Engineer: The target is a lipocalin-like protein from Spirosoma.

Target sequence: MKQYLSLVVATLFVISACKTNAPVPETDLTLGLTGVYPLTSYQSGAVVRPLPDGAYSMKFTTSRLDNTHLSAVLTVTETPGSFDVATYTFELTRGSTADSLVNVSVQGTPVGSMSARTMDVTVQWDGRTRRVKAAR

Starting nanobody, numbered sequentially along the chain: QVQLQESGGGLVQAGGSLRLSCKASGITINFIIETWYRQAPGKERELVALILGDGKAFTVDSVKGRFTISRDNVQNTVYLEMNNLKPEDTAVYYCNAQAKKNGRMYWGQGTQVTVSS

The two are predicted to dock like this:
């Protein structure tokens, strides 16, 4: 009876001949959001620093954890070295309407937004809060 | 200062199991996130699993169902239980932790896992 029932894991249904309490599949908010996002600026206090700045550059590298979570690693490169300076777990929630942005929280606190091509988040590392922007 | 020390690596036949440990020592041991990475020769380091300070745990798709990350807060130790090991799991495994107090990242020196056919 229910090959059709499970048409796809993306829908919620009730059928009169049988009731089922099948779980509602979660939308995968991570689609198109994994990979490398080079930073284009960071802001510490009132000071905004465009990136890259000579040999100094930064990037986020994101990896999928599940439908609503990304691992996000922040890396600094200053030739000849490259170092990861922070890691975050981004919790994703759908934006309000038809835009392509998803909302990003870290440890339950809203920090900004991202899309397939952009990121604008306020995060902390080395004891300091910074707003960073990235684009790819 | 925080120091991380991995242990539990070694040689194992395909299908076998290992449990890696990452013991943290130092003055303050509150972490935002603790992570296992691995790096095979000639490849980039890749994420394997992570656990948040509240205990929420994640594994990447390639090891989901085979690897489990957990934490013992009494021993200040994070574990990676690896089951049904495959030759492609062969790598140096590194633990990493980001301290809650200052946001600093700490790395262990790595432990080798070799899976033979």
């Amino acid at each position: 009876m229910k090959q059709y029932l499970s048409l796809v894991v993306a829908t919620l249904f009730v059928i009169s001949a049988c009731k089922t309490n099948a779980p509602v599949p979660e939308t995968d908010l991570t689609l198109g959001l994994t990979g490398v996002y080079p930073l284009t600026s960071y802001q510490s206090g009132a000071v905004v620093r465009p990136l890259p700045d000579g040999a100094y550059s930064m990037k986020f590298t994101t990896s999928r954890l599940d439908n609503t979570h990304l691992s996000a690693v922040l890396t600094v490169t200053e030739t000849p070295g490259s170092f990861d300076v922070a890691t975050y777990t981004f919790e994703l929630t759908r934006g309000s309407t038809a835009d392509s942005l998803v909302n990003v929280s870290v440890q339950g606190t809203p920090v900004g937004s991202m899309s397939a091509r952009t990121m604008d988040v306020t995060v902390q590392w080395d004891g300091r809060t910074r707003r960073v922007k990235a684009a790819r | 200062q925080v120091q991380l020390q991995e242990s539990g690596g070694g040689l194992v036949q395909a299908g076998g199991s290992l449990r890696l440990s990452c013991k943290a020592s130092g003055i303050t041991i509150n972490f935002i996130i603790e992570t296992w990475y691995r790096q095979a020769p000639g490849k980039e380091r890749e994420l394997v699993a992570l656990i948040l300070g509240d205990g929420k745990a994640f594994t990447v798709d390639s090891v989901k169902g085979r690897f489990t990350i957990s934490r013992d807060n009494v021993q200040n130790t994070v574990y990676l239980e690896m089951n049904n090991l495959k030759p492609e799991d062969t790598a140096v495994y590194y633990c990493n932790a980001q301290a809650k107090k200052n946001g600093r990242m700490y790395w262990g020196q790595g432990t080798q896992v070799t899976v033979s056919s």

Analyst: All structures and outcomes here are computed rather than measured, with each effect drawn from a comparison of predicted interfaces.

Engineer: What happens with I33F and N102G together in the binder?

Analyst: Ile33 grazes the target's Thr87 and Thr89, while Asn102, in CDR3, forms backbone-to-backbone hydrogen bonds with target Asp126 and Gly127. The design scores far below the start, which remains the reference. No reliable pose emerges. A bulkier ring or a more flexible loop could be responsible, but the two effects cannot be separated.

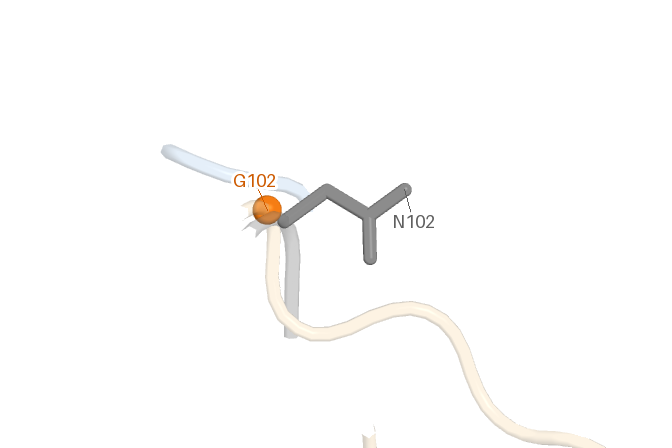
Close-up of N102G, with old side chains gray, new ones orange and target residues blue, though here none of the target is near enough to draw. In every panel, a dashed line is a polar contact in that particular model; the text follows the consensus of the predictions, so the two can differ.

Engineer: How about I32L with F58D?

Analyst: Ile32, in CDR1, rests against target Gln107, and Phe58, in CDR2, lies on target Leu65, Asp66 and His69. Computed binding goes down sharply, and the binder cannot be placed with confidence. Trading a ring for a negative charge beside the target's Asp66 is a plausible cause, although I32L may contribute.

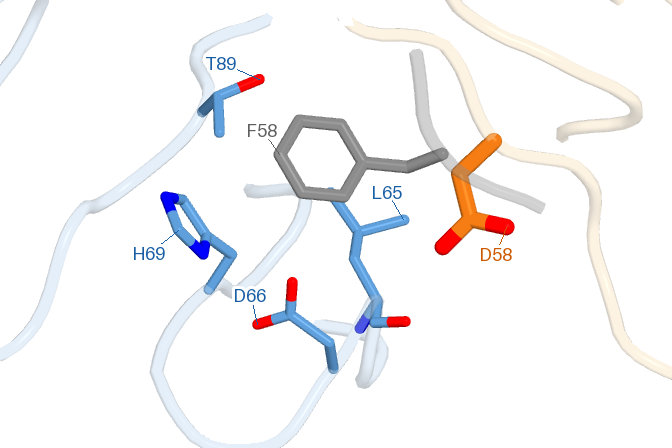
F58D with target Leu65, Asp66, His69 and Thr89.

Engineer: And I32M paired with N96R?

Analyst: Ile32 touches target Gln107, whereas Asn96, at the base of CDR3, has no consistent partner on the target. This pair scores far below the reference. Without a dependable pose, there are no contacts to explain why.

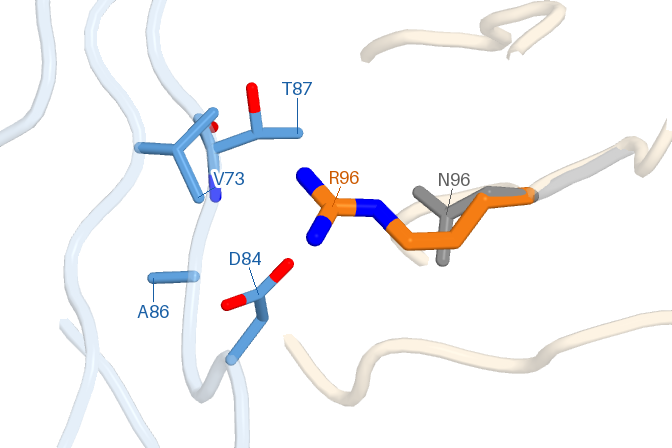
N96R laid onto the earlier design's pose, with target Val73, Asp84, Ala86 and Thr87.

Engineer: What does I33Q do alone?

Analyst: Ile33 only brushes target Thr87 and Thr89. With glutamine, computed binding goes up, and this design becomes the reference. Gln33 lies against target Tyr88 and hydrogen-bonds to both the backbone and side chain of Thr89, while the binder's Gln98 gains packing against target Thr87. An amide probably suits this strand because it can pair with polar groups that isoleucine cannot satisfy.

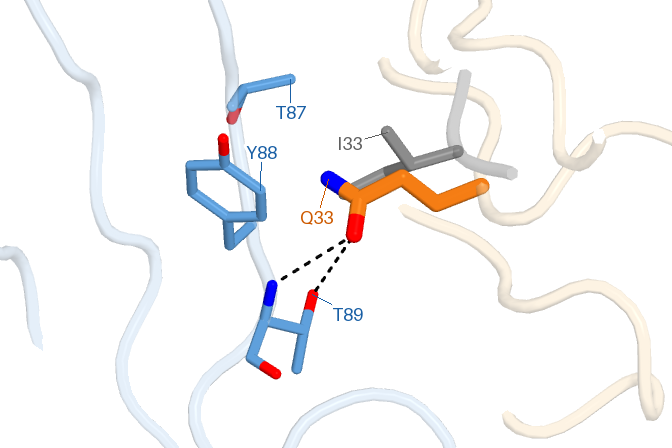
I33Q beside target Thr87, Tyr88 and Thr89.

Engineer: With Gln33 carried forward, what about F58I?

Analyst: The Phe58 ring covers target Leu65, Asp66 and His69. The replacement scores far below the reference. Ile58 still reaches Leu65 and His69 but loses Asp66, which suggests that being hydrophobic is not enough and that the broad, flat shape matters.

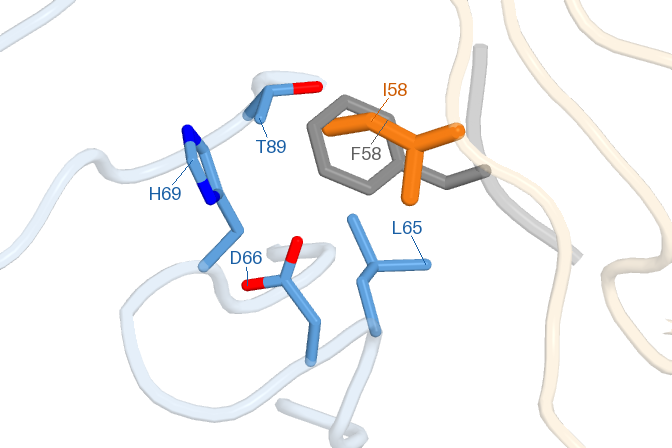
F58I with target Leu65, Asp66, His69 and Thr89.

Engineer: How does K101R fare?

Analyst: Lys101, in CDR3, makes only glancing contact with target Gln124. Computed binding is essentially unchanged, so the reference stays. Arginine touches the same residue just as lightly, and the binder's Gln98 loses its packing against target Thr87 at no evident cost.

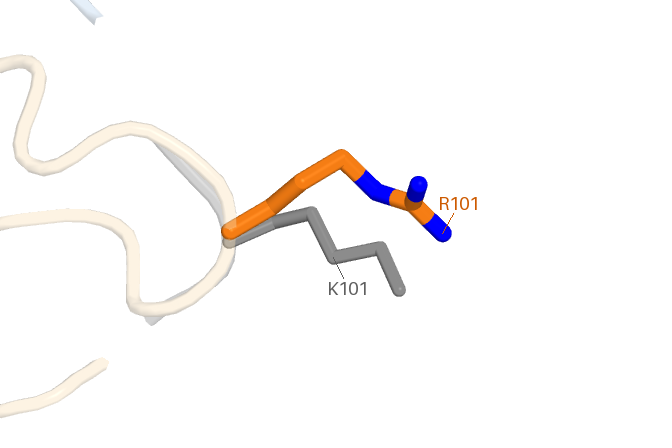
K101R, with no target residue near enough to show.

Engineer: And K101Q, which removes the charge?

Analyst: It replaces the same lysine at the edge of target Gln124, and the design scores level with the reference. Glutamine also skims Gln124, so the positive charge seems to contribute little. Lysine is retained.

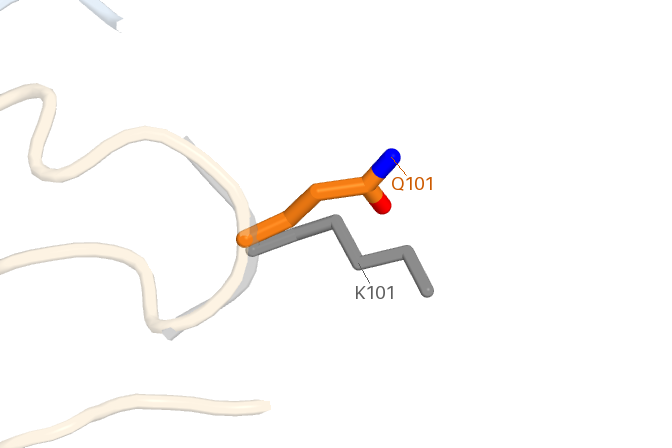
K101Q with the old binder laid onto the new pose and no target residue in drawing range.

Engineer: What comes of combining L52D and G103K?

Analyst: Leu52, in CDR2, sits against target Thr89, and Gly103, in CDR3, scarcely reaches target Gln124. Computed binding goes down by a wide margin. Asp52 has no lasting contact, while Lys103 hydrogen-bonds to target Gln124 and lies along it and Trp125. The binder's Phe58 also picks up target Thr89, and its Lys64 bonds to the backbone of target Leu65. Losing the leucine's packing may outweigh these gains, but neither replacement is isolated.

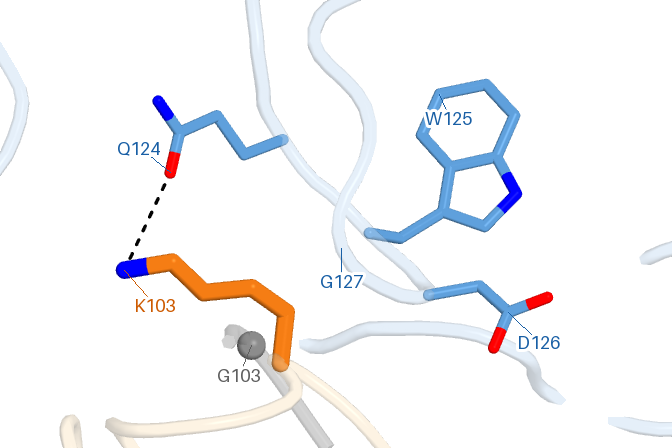
G103K with target Gln124, Trp125, Asp126 and Gly127.

Engineer: What about a different ring, with F58H?

Analyst: Phe58 again starts out against target Leu65, Asp66 and His69. The design scores far below the reference. His58 keeps Leu65 and His69 and forms a hydrogen bond to Asp66, and the binder's Tyr37 gains one to target Thr87. Those bonds apparently cannot make up for phenylalanine's larger, less polar surface.

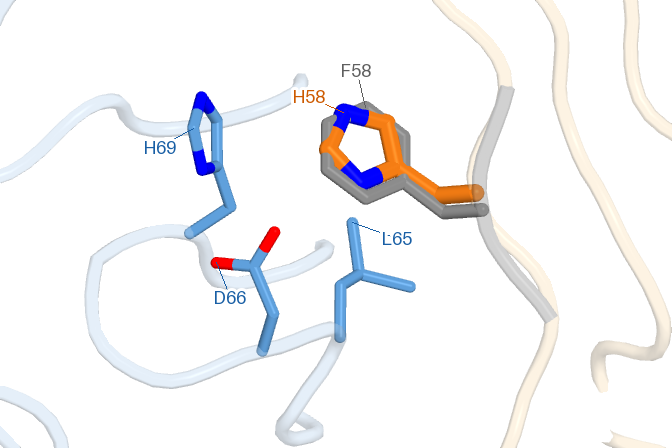
F58H beside target Leu65, Asp66 and His69.

Engineer: What does the shorter side chain of K101S do?

Analyst: Lys101 has just its faint contact with target Gln124. Computed binding holds about steady, and the reference is unchanged. Serine makes no persistent contact. Together with the arginine and glutamine results, that suggests this side chain carries little of the interface.

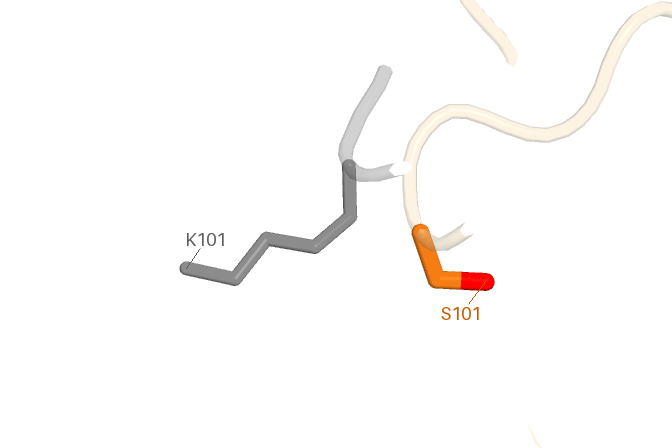
K101S, with no target residue close enough to draw.

Engineer: How do I32Y and R104K do together?

Analyst: Ile32 leans on target Gln107, and Arg104, in CDR3, forms a salt bridge with target Asp126. The pair scores above the reference and takes its place. Neither new side chain holds a steady target contact, but the interface shifts elsewhere. The binder's Gln33 leaves target Tyr88 and Thr89 to bond with the backbone of Thr87. In the framework, Tyr37 hydrogen-bonds to that same threonine, and Glu44 forms a salt bridge with target Lys59. The gain may come from this reseating, and it cannot be assigned to either replacement alone.

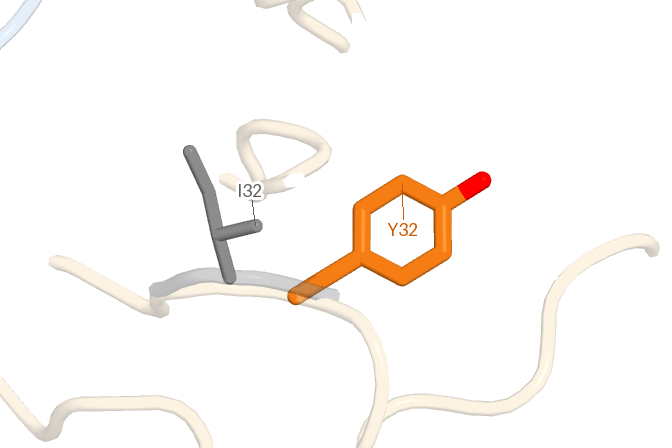
I32Y with the old binder laid onto the new pose and no target residue near enough to appear.

Engineer: Keeping Tyr32, Gln33 and Lys104, what happens with G103H?

Analyst: In this reference, Gly103 lightly touches target Val85 and Asp126. Computed binding goes up, making this the new reference. His103 nestles against target Ala86, Tyr88 and Gln124 and hydrogen-bonds to the Gln124 backbone. The binder's Asp61 and Gln98 add packing against target Arg64 and Thr87, respectively, though its Asn102 loses the bond to target Gly127. The ring probably fills space between target strands that glycine leaves empty.

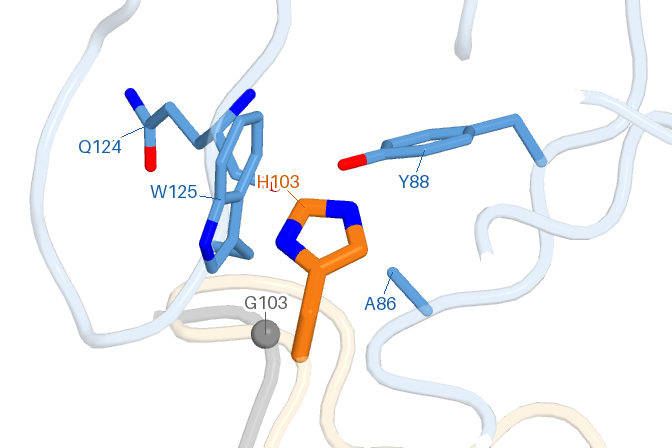
G103H with target Ala86, Tyr88, Gln124 and Trp125.

Engineer: With His103 in place, what about Q98W?

Analyst: Gln98, in CDR3, rests on target Thr87 and hydrogen-bonds to its backbone. Tryptophan scores far below the reference. It contacts target Ala86 and Trp125 instead. The binder's Gln33 and Tyr37 also lose their bonds to Thr87, and its Glu44 salt bridge disappears. Gln33 returns to target Thr89, and binder Tyr32 meets target Gln107. The bulky ring seems to disrupt the polar network around the target's Thr87.

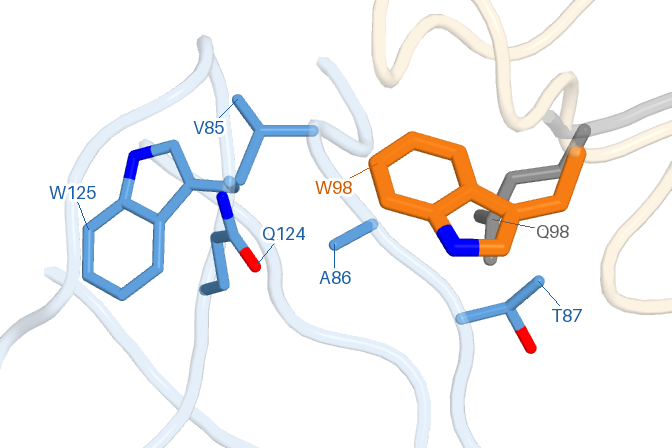
Q98W with target Val85, Ala86, Thr87, Gln124 and Trp125.

Engineer: What is the effect of N102M?

Analyst: Asn102 pairs its backbone with that of target Asp126. Computed binding goes down. Met102 lies against target Gly127, and the backbone bond is gone. Asparagine may favor a loop shape that lines up that bond, so a side chain can matter even when the backbone makes the contact.

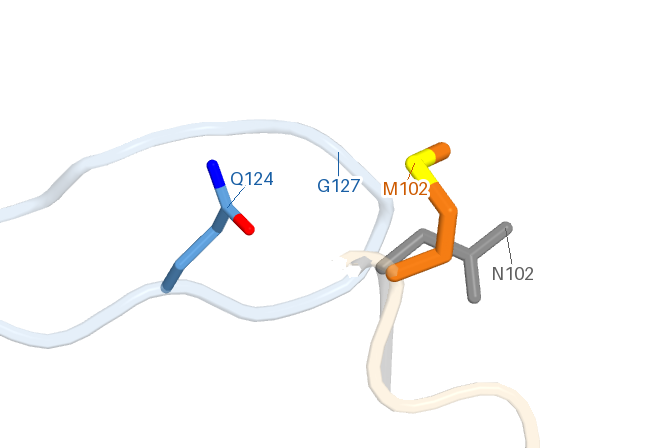
N102M near target Gln124 and Gly127.

Engineer: And H103M?

Analyst: His103 contacts target Ala86, Tyr88 and Gln124, with a hydrogen bond to the Gln124 backbone. The design scores about the same as the reference, so histidine stays. Methionine fits against the same residues without that bond, while the backbone of binder Lys101 gains one to Gln124. Filling the space may matter more than the histidine's bond, or the new bond may compensate.

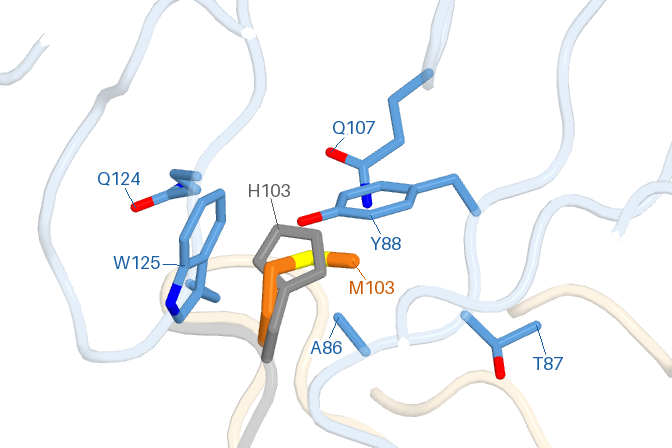
H103M with target residues including Ala86, Tyr88, Gln124 and Trp125.

Engineer: How does T59S with Q98L turn out?

Analyst: Thr59, in CDR2, grazes target Arg64 and Leu65, and Gln98 holds target Thr87 through packing and a backbone hydrogen bond. Computed binding goes down steeply. Ser59 only brushes Leu65, and Leu98 hardly reaches Thr87. The binder's Gln33 switches from target Thr87 to Thr89 and its Tyr32 engages target Gln107, while its Glu44 and Leu47 lose target Lys59 and Ser71. The resemblance to Q98W points to the missing amide, although T59S may share the blame.

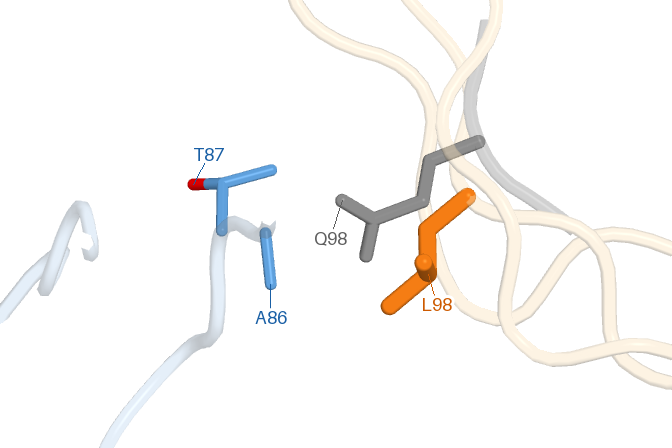
Q98L beside target Ala86 and Thr87.

Engineer: Which design is best overall?

Analyst: It is the one carrying I32Y, I33Q, G103H and R104K, which scores far above the start and has a confidently predicted interface.

Its sequence is: QVQLQESGGGLVQAGGSLRLSCKASGITINFYQETWYRQAPGKERELVALILGDGKAFTVDSVKGRFTISRDNVQNTVYLEMNNLKPEDTAVYYCNAQAKKNHKMYWGQGTQVTVSS

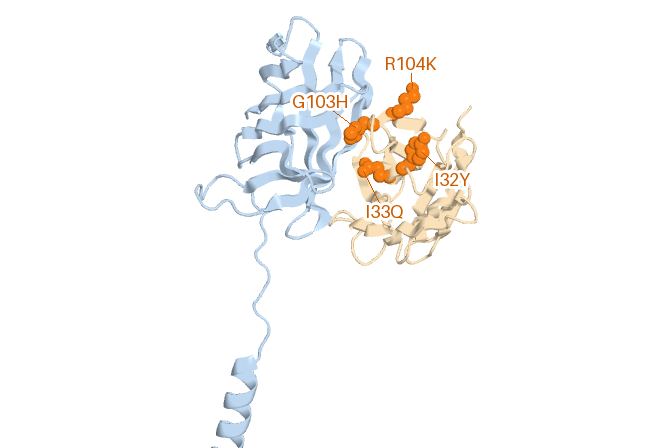
The whole final complex, with the target pale blue, the binder pale orange and the side chains that differ from the start as orange spheres.

Engineer: What does this target want from a binder?

Analyst: The predictions favor polar partners for the target strand around Thr87, supplied by the binder's Gln33, Gln98 and Tyr37. They favor phenylalanine at binder position 58, over target Leu65, Asp66 and His69, and histidine or methionine at 103, against target Ala86, Tyr88 and Gln124. Asparagine at binder position 102 is preferred to methionine, probably to preserve backbone pairing with target Asp126. Framework Glu44 and Asp61 form salt bridges with target Lys59 and Arg64, though no replacement tests them. Binder position 101 tolerates every side chain tried.

The predictions argue against isoleucine or histidine at binder position 58 and tryptophan at 98. Aspartate at 52 or 58 and leucine at 98 also look unfavorable, with less certainty because each comes with another replacement. Extra contacts are a poor guide when they come at the expense of the aromatic packing or the hydrogen bonds to the target strand.